The target is a DUF116 domain-containing protein from unclassified Candidatus Micrarchaeota.

Target sequence: MSTRDVKLKVMNLFSVSERDASIIIIRIKNEKNKAAVAAARKRLVFLPNCLRNAERFKAGTCAATFDENGFHCQQCESLCQVGEVNRIFKSPVYTVPGSTMLYRIIKREKPSAIIGVGCVHEVEDGLAMCEKLGLPAVGIPLANEGCFNTFLDLEENRELLEEIGELRK

Starting minibinder: MTREEAKFLAAKKFFEVEEGKVTYEEKLEIFQEILEIVIEYNLSEEEFNQAKKDYMEHWRKQNQ

Modelled complex:
């Protein structure tokens, strides 16, 4: 059964939006994968560019560097979520613009598990790709749609992150 | 849990959401739990809809 077929079934069963159906499906996949992700020796965290401080990003005052692996946070005192994730997550964090760079990094670094943050569609696609690669993964959808006025809700996802052992004490 | 108990539980959880006294996040958690039951027992949409009817009939009988 395809991802779209499962999504339509969920929408019909519960009379929920496509977005809500996708989130429910993502939650089920996370439940199935979290033990393997927790046991993984080498996890990588992937973030979308839109979690950067939008004001500093537009002004060109963000201290991050860029290379073929994307956006590298310098962990300044900014309150942006990329910085926050880099400070509190144990695993290496890659901030990438899309799936091409994500796949390249996976092939080079050969992680044993993935933690992916992104819009609902990005998370769905990322989880499907990891399933095809046999790579354990959990996905965390952003709280709002699109790249503007969106955020990673750390409190809502705290239980999952603690269960997989990703948060620094 | 038997398949029939699973259908009854799924219906009960559905009506917990329908009562409208849960937060958005609680709604998603409950729907996740229902979907896990549906997947585990391979319930069809028809079976789920029938389970809702059976649950409502059970409730009516309890209140006679």
């Amino acid at each position: 059964m395809s991802t779209r077929d499962v999504k339509l079934k969920v929408m019909n069963l519960f009379s929920v939006s496509e977005r809500d159906a996708s989130i429910i499906i993502i939650r089920i996949k996370n439940e199935k994968n979290k033990a393997a992700v927790a046991a993984a020796r080498k996890r990588l965290v992937f973030l979308p560019n839109c979690l950067r401080n939008a004001e500093r990003f537009k002004a060109g005052t963000c201290a991050a560097t860029f290379d073929e692996n994307g956006f590298h946070c310098q962990q300044c005192e900014s309150l942006c979520q990329v910085g926050e994730v880099n400070r509190i997550f144990k695993s290496p964090v890659y901030t990438v613009p899309g799936s091409t760079m994500l796949y390249r990094i996976i092939k080079r670094e050969k992680p044993s598990a993935i933690i992916g943050v992104g819009c609902v569609h990005e998370v769905e696609d990322g989880l499907a790709m990891c399933e095809k690669l046999g790579l354990p993964a959990v996905g965390i959808p952003l709280a709002n749609e699109g790249c503007f006025n969106t955020f990673l809700d750390l409190e809502e996802n705290r239980e999952l992150l603690e269960e997989i052992g990703e948060l620094r004490k | 849990m038997t398949r029939e108990e699973a259908k009854f539980l799924a219906a009960k959880k559905f009506f917990e959401v329908e009562e409208g006294k849960v937060t958005y996040e609680e709604k998603l958690e409950i729907f996740q739990e229902i979907l896990e039951i549906v997947i585990e027992y391979n319930l069809s949409e028809e079976e789920f809809n029938q389970a809702k009817k059976d649950y409502m009939e059970h409730w009516r009988k309890q209140n006679q």

All structures and outcomes here are computed predictions, plausible but untested by experiment.

## Trial 1

How does the starting binder fare with phenylalanine in place of Glu29, tryptophan in place of Phe31 and alanine in place of Ile39, all in helix 2?

Prediction: Predicted affinity falls sharply, and no reliable binding position emerges. Phe31 nestles against target Phe14, Val16 and Ile24, where tryptophan may be too large, though no swap is isolated. The starting design remains the parent sequence, which changes only when a trial improves on it.

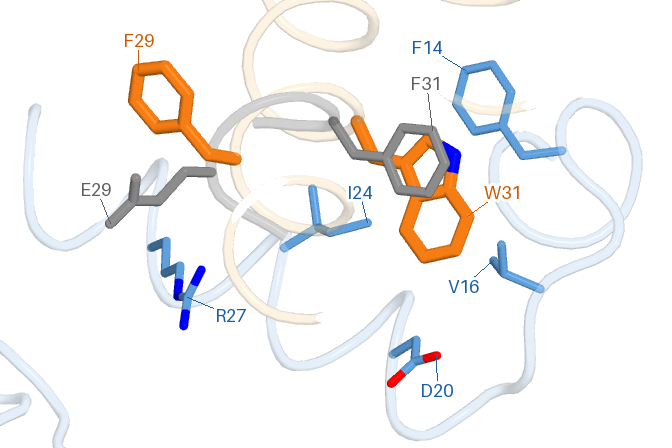
Swaps to Trp31 and Phe29 (old side chains gray, new orange), with target Phe14, Ile24 and Arg27 (blue). Dashes in these pictures mark polar contacts in a single prediction; a bond that most other predictions lack is treated as absent in the text.

## Trial 2

What do serine in place of Glu25 and tyrosine in place of Leu35 do in helix 2?

Prediction: Predicted affinity rises, and both swaps enter the parent sequence. Ser25 hydrogen-bonds to target Glu156, probably relieving repulsion between two acids, while binder Glu29 takes over the salt bridge to target Arg27. The larger Tyr35 keeps leucine's contacts and also reaches target Lys9 and Leu13.

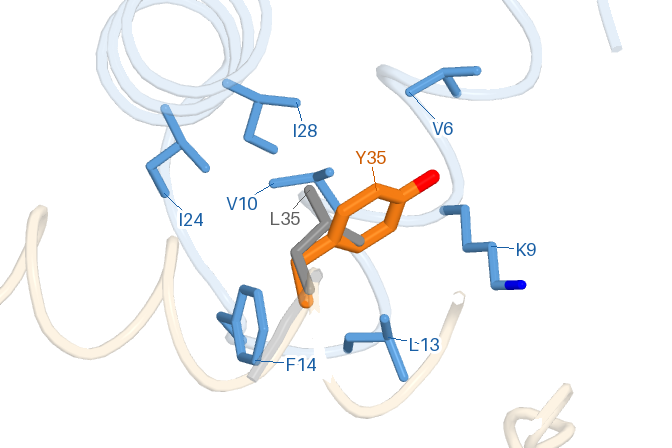
Tyrosine in place of Leu35, with target Lys9, Val10, Leu13 and Phe14.

## Trial 3

What follows from threonine in place of Glu29, tyrosine in place of Phe31 and phenylalanine in place of Tyr35?

Prediction: Predicted affinity holds about level, so the parent sequence stays. Both rings keep their partners, suggesting that a hydroxyl matters little at either position. Thr29 meets target Arg27 with a hydrogen bond instead of a salt bridge.

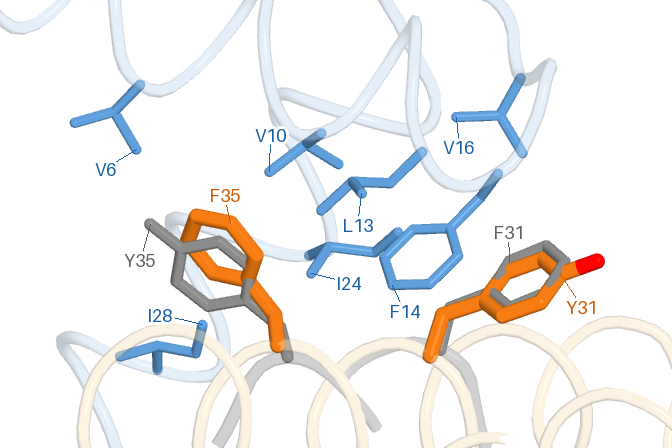
Swaps to Phe35 and Tyr31, with target Val10, Phe14 and Ile24.

## Trial 4

What about glutamine in place of Tyr35 and leucine in place of Val38, one turn along?

Prediction: Predicted affinity falls. Gln35 loses target Lys9, Val10 and Leu13, while Leu38 only grazes that leucine. A slender polar side chain probably covers this largely hydrophobic patch less well than a ring.

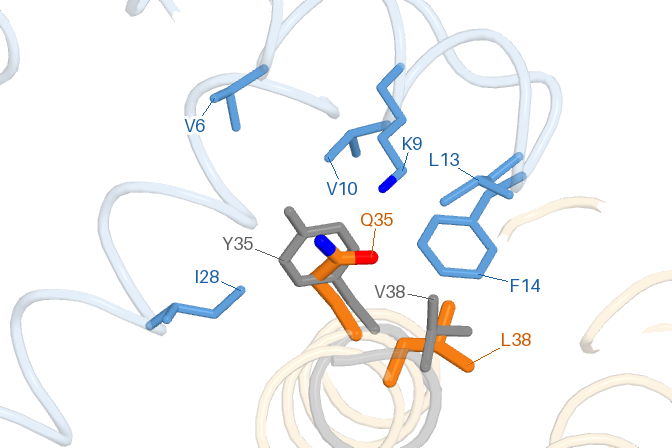
Swaps to Gln35 and Leu38, with target Lys9, Val10 and Leu13.

## Trial 5

How does the binder respond to tryptophan in place of Phe14 in helix 1 and glutamine in place of Lys52 in helix 3?

Prediction: There is a steep fall in predicted affinity. Trp14 reaches beyond target Phe14 to Lys9, Val10 and Leu13, but the binder shifts and Ser25 loses its hydrogen bond to target Glu156. Position 52 has little contact to lose, so the bulkier ring is the likelier cause.

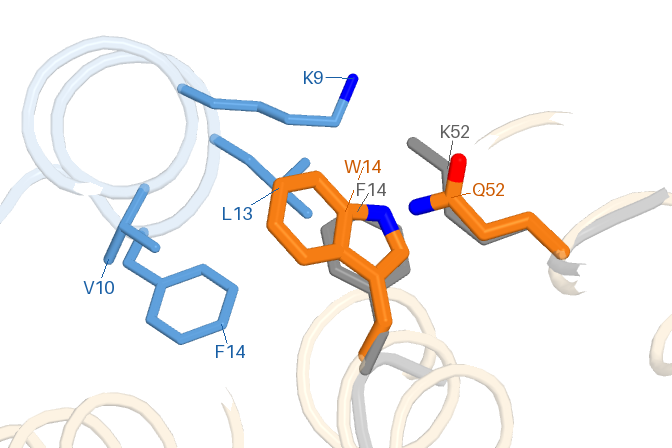
Swaps to Trp14 and Gln52, with target Leu13 and Phe14 and the old binder laid onto the new pose.

## Trial 6

What happens with tyrosine in place of Leu28, methionine in place of Gln32 and glutamate in place of Ile39, along helix 2?

Prediction: Predicted affinity falls a long way, leaving no dependable placement. Leu28 fits against target Asp20, Ile23 and Ile24, where tyrosine may lack room. Methionine also cannot reproduce Gln32's hydrogen bond to target Arg27.

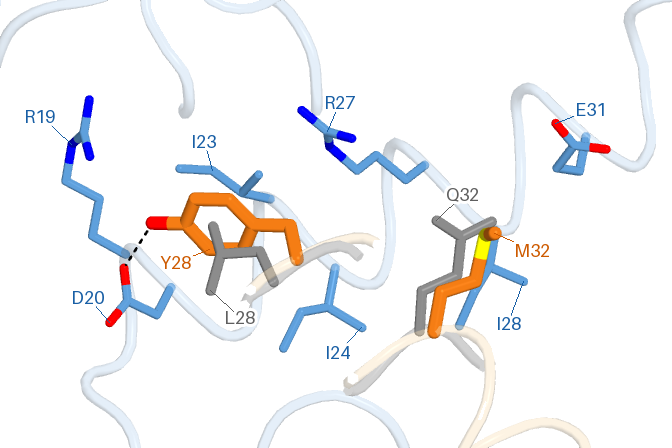
Swaps to Tyr28 and Met32, with target Ile23, Ile24 and Arg27.

## Trial 7

What comes of histidine in place of both Ser25 and Gln32, with glutamate in place of Leu28?

Prediction: Predicted affinity falls steeply, and the binder's position becomes uncertain. Glu28 would put negative charge beside target Asp20 and two isoleucines, while the histidines may disturb hydrogen bonds to target Glu156 and Arg27.

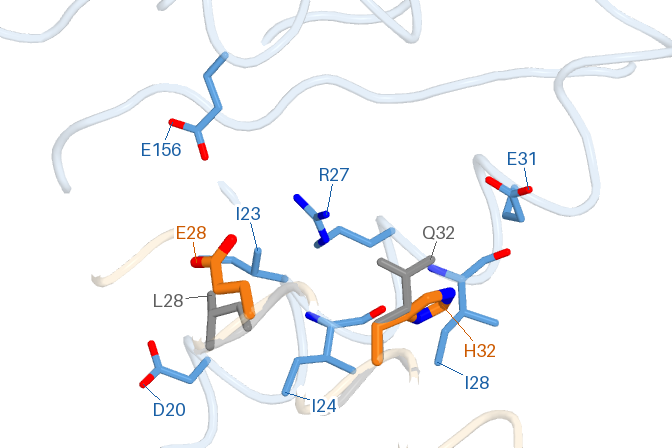
Swaps to Glu28 and His32, laid onto the earlier pose, with target Asp20, Ile24 and Arg27.

## Trial 8

How do serine in place of Glu29, valine in place of Phe31 and lysine in place of Glu36 fare?

Prediction: The fall in predicted affinity is large. Ser29 gives up the salt bridge to target Arg27, and the smaller Val31 no longer reaches target Val16. Either loss could matter, whereas position 36 only skims the target before and after.

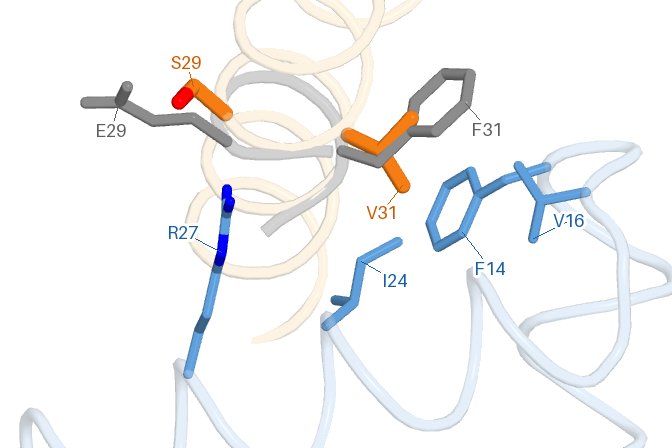
Swaps to Val31 and Ser29, with target Phe14, Val16 and Arg27.

## Trial 9

What if the binder has tyrosine in place of Phe14, methionine in place of Gln32 and phenylalanine in place of Glu36?

Prediction: Predicted affinity rises, and all three swaps carry forward. Met32 loses a hydrogen bond but lies against target Arg27 and Ile28, Phe36 settles onto target Ile28 and Glu31, and Tyr14 still meets target Phe14. Better hydrophobic cover of target Ile28 plausibly helps.

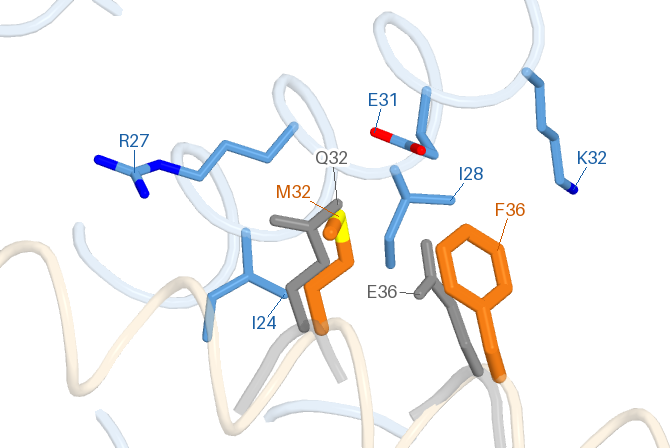
Swaps to Met32 and Phe36, with target Arg27, Ile28 and Glu31.

## Trial 10

What results from lysine in place of Tyr24 and isoleucine in place of Leu28 in helix 2, plus phenylalanine in place of Trp59 in helix 3?

Prediction: Predicted affinity falls. Lys24 exchanges tyrosine's packing and hydrogen bond with target Asp20 for a salt bridge, but nearby target Arg19 may repel it. Ile28 loses touch with target Asp20, and neither residue at 59 makes lasting contact.

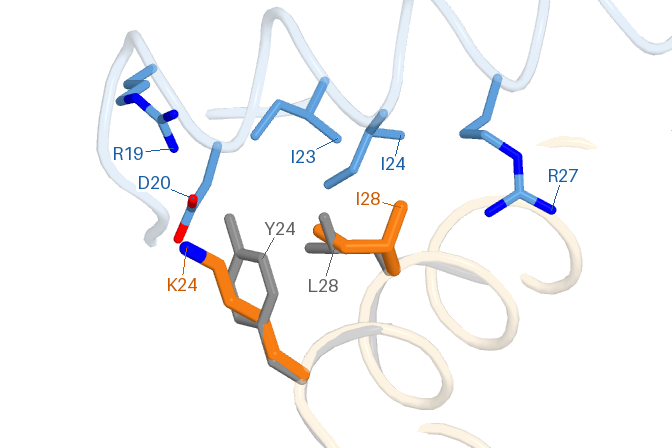
Swaps to Ile28 and Lys24, with target Arg19, Asp20 and Ile23.

## Trial 11

What about valine in place of Ser25, methionine in place of Ile39 and, in a loop, phenylalanine in place of Leu43?

Prediction: The result is a fall in predicted affinity. Valine touches target Glu156 but lacks the hydroxyl that bonds to it and to target Arg27. That seems the likeliest cause, since positions 39 and 43 remain peripheral.

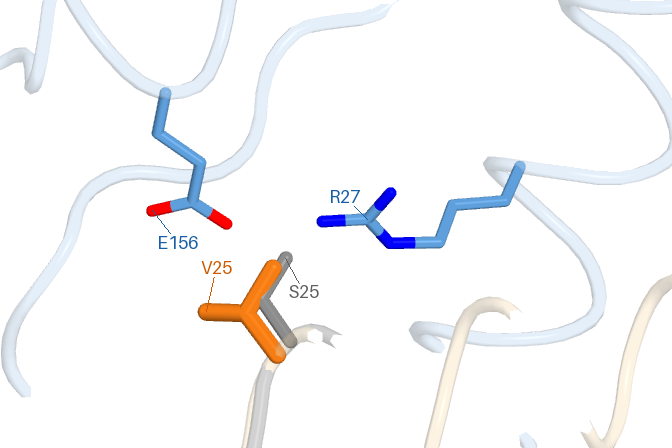
Valine in place of Ser25, with target Arg27 and Glu156.

## Trial 12

What do glutamate in place of Ile39 and, in helix 3, tyrosine in place of Phe48 do?

Prediction: Predicted affinity is essentially unchanged, and neither swap is kept. Glu39 gains a salt bridge to target Lys32, while the ring at 48 retains target Leu13 but loses target Phe14. Gain and loss may cancel.

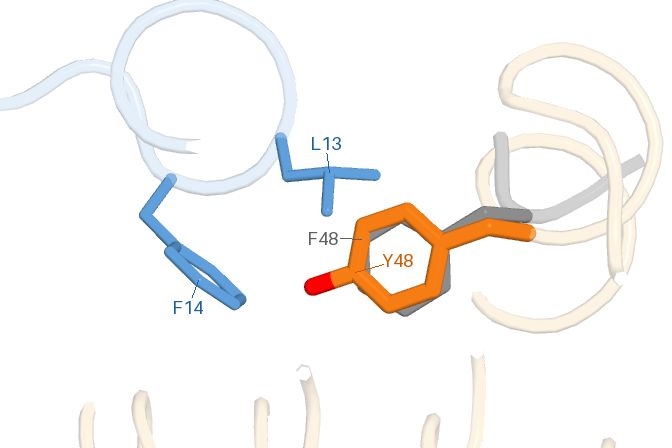
Tyrosine in place of Phe48, with target Leu13 and Phe14.

## Trial 13

What follows from glutamate in place of both Tyr24 and Ser25, with lysine in place of Met32?

Prediction: Predicted affinity falls. Lys32 adds a salt bridge to target Glu31, but Glu24 and Glu25 now face the target's acidic Asp20 and Glu156. Turning hydrogen bonds into like-charge pairs probably outweighs the new bridge.

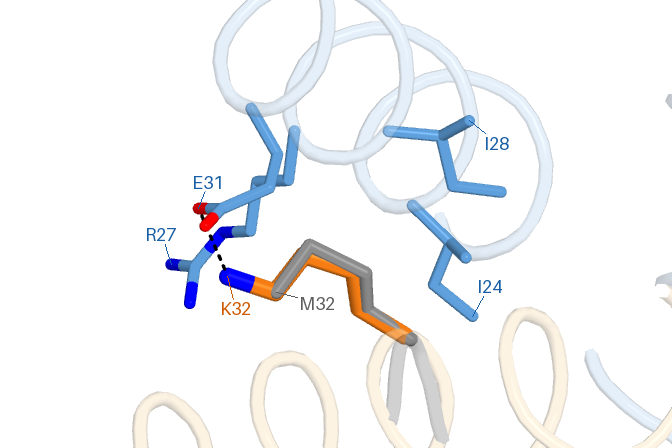
Lysine in place of Met32, with target Arg27, Ile28 and Glu31.

## Trial 14

How does leucine in place of both Phe31 and Ile34, midway along helix 2, fare?

Prediction: Predicted affinity falls sharply. Leu34 preserves contact with target Phe14, but Leu31, like valine earlier, misses target Val16. Position 31 appears to need the reach of a six-membered ring as well as hydrophobicity.

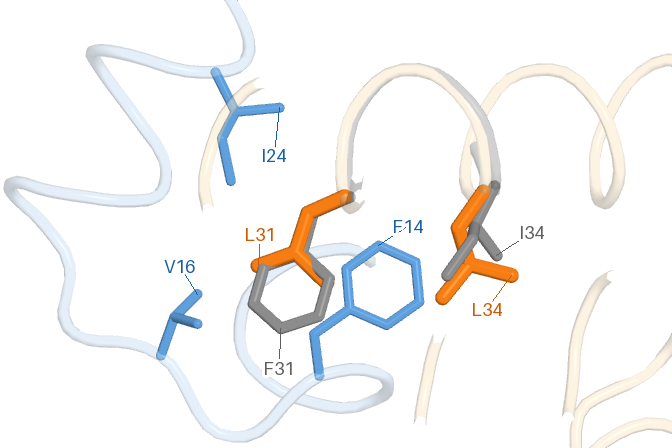
Swaps to Leu31 and Leu34, with target Phe14, Val16 and Ile24.

## Trial 15

What happens with aspartate in place of Glu29, methionine in place of Phe36 and glutamate in place of Ile39?

Prediction: Predicted affinity rises, making this the parent sequence. Asp29 and Met36 preserve their predecessors' contacts, while Glu39 forms a salt bridge to target Lys32. Elsewhere, Tyr35 regains target Lys9 and Leu13, and Leu43 gains a backbone hydrogen bond with target Lys9. These gains may all contribute.

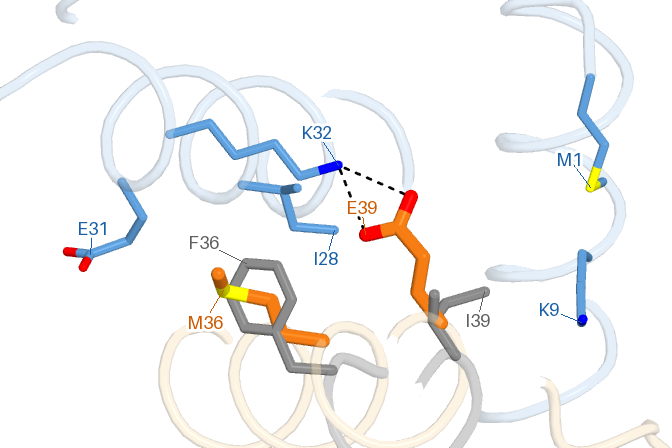
Swaps to Met36 and Glu39, with target Ile28, Glu31 and Lys32.

## Trial 16

What comes of leucine in place of Ser25 and isoleucine in place of Glu39?

Prediction: Predicted affinity falls. Leu25 rests against target Glu156 without serine's hydrogen bonds, and Ile39 cannot pair with target Lys32. Hydrophobic side chains seem poorly matched to these charged partners.

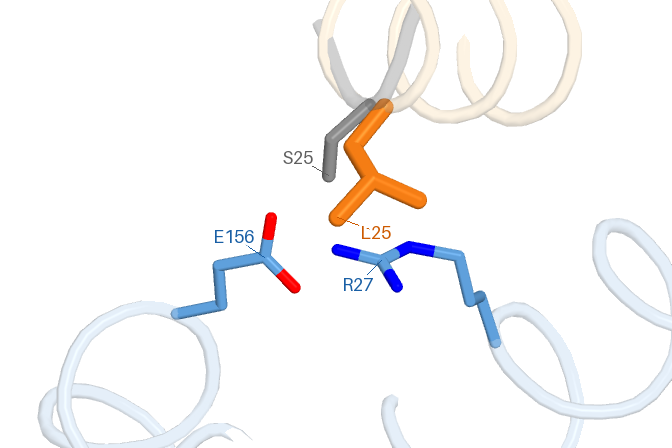
Leucine in place of Ser25, with target Arg27 and Glu156.

## Trial 17

What about aspartate in place of Ser25, isoleucine in place of Leu28 and histidine in place of Tyr35?

Prediction: Predicted affinity falls heavily, with no convincing bound arrangement. Asp25 may repel target Glu156, Ile28 branches differently from leucine, and the smaller, polar His35 probably covers less of the patch around target Val10. Their effects cannot be separated.

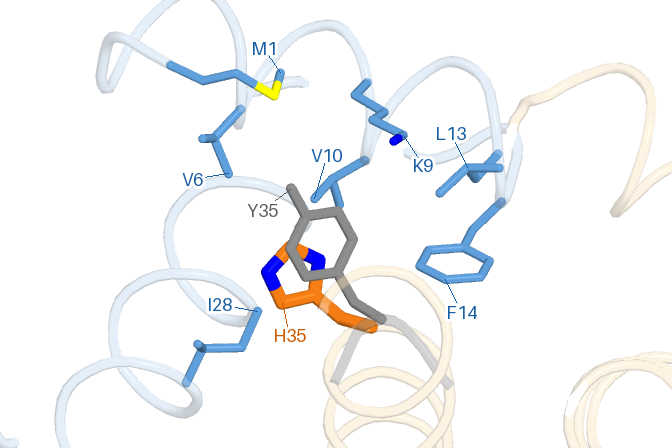
Histidine in place of Tyr35, laid onto the earlier pose, with target Val10, Leu13 and Phe14.

## Trial 18

How do glutamate in place of Asp29, isoleucine in place of Val38 and lysine in place of Glu39 fare?

Prediction: They bring a fall in predicted affinity. Lys39 forfeits the bridge to target Lys32, and Glu29, though still paired with target Arg27, approaches target Glu31. These electrostatic costs apparently exceed any benefit from Ile38 packing against target Leu13.

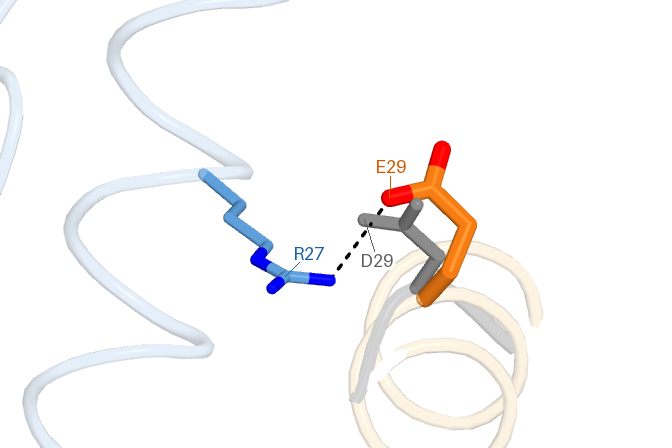
Glutamate in place of Asp29, with target Arg27.

## Trial 19

What results from proline in place of Leu28 and, in helix 3, arginine in place of Glu45?

Prediction: Predicted affinity falls steeply. Pro28 loses target Asp20 and Ile24, binder Tyr24 also releases that aspartate, and Arg45 loosens contact with target Leu13. Proline lacks a backbone amide hydrogen and may distort helix 2.

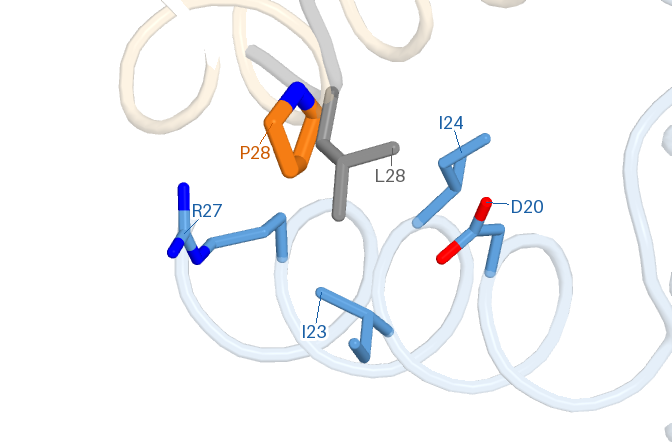
Proline in place of Leu28, with target Asp20, Ile23 and Ile24.

## What the predictions favor

The best design comes from trial 15 and builds on trials 2 and 9. Its predicted affinity is far above the starting binder's, and its interface is modelled with confidence.

Final sequence: MTREEAKFLAAKKYFEVEEGKVTYSEKLDIFMEIYMIVEEYNLSEEEFNQAKKDYMEHWRKQNQ

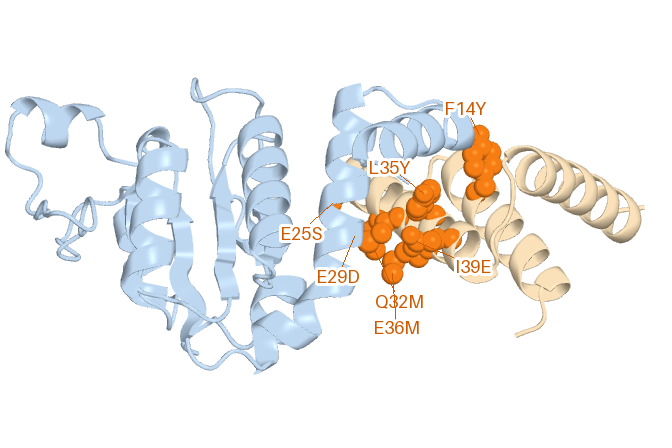
The final complex, with the target pale blue, the binder pale orange and side chains that differ from the start as orange spheres.

The predictions favor a hydrophobic centre on binder helix 2: leucine at 28 against target Ile23 and Ile24, phenylalanine or tyrosine at 31 and 35 around target Phe14, and methionine at 32 with methionine or phenylalanine at 36 over target Ile28. Binder Tyr14, Ile34 and Phe48 complete the cover of target Phe14.

Around that centre, they favor matched polar partners: Tyr24 for target Asp20, a small Ser25 for target Arg27 and Glu156, an acid at 29 for target Arg27, and Glu39 for target Lys32.

Because the swaps come in groups, individual preferences are inferences. The predictions argue against acidic or hydrophobic residues at 25, charge at 24, lysine at 39, tryptophan at 14 or 31, smaller aliphatic residues at 31, glutamine or histidine at 35, and replacing Leu28.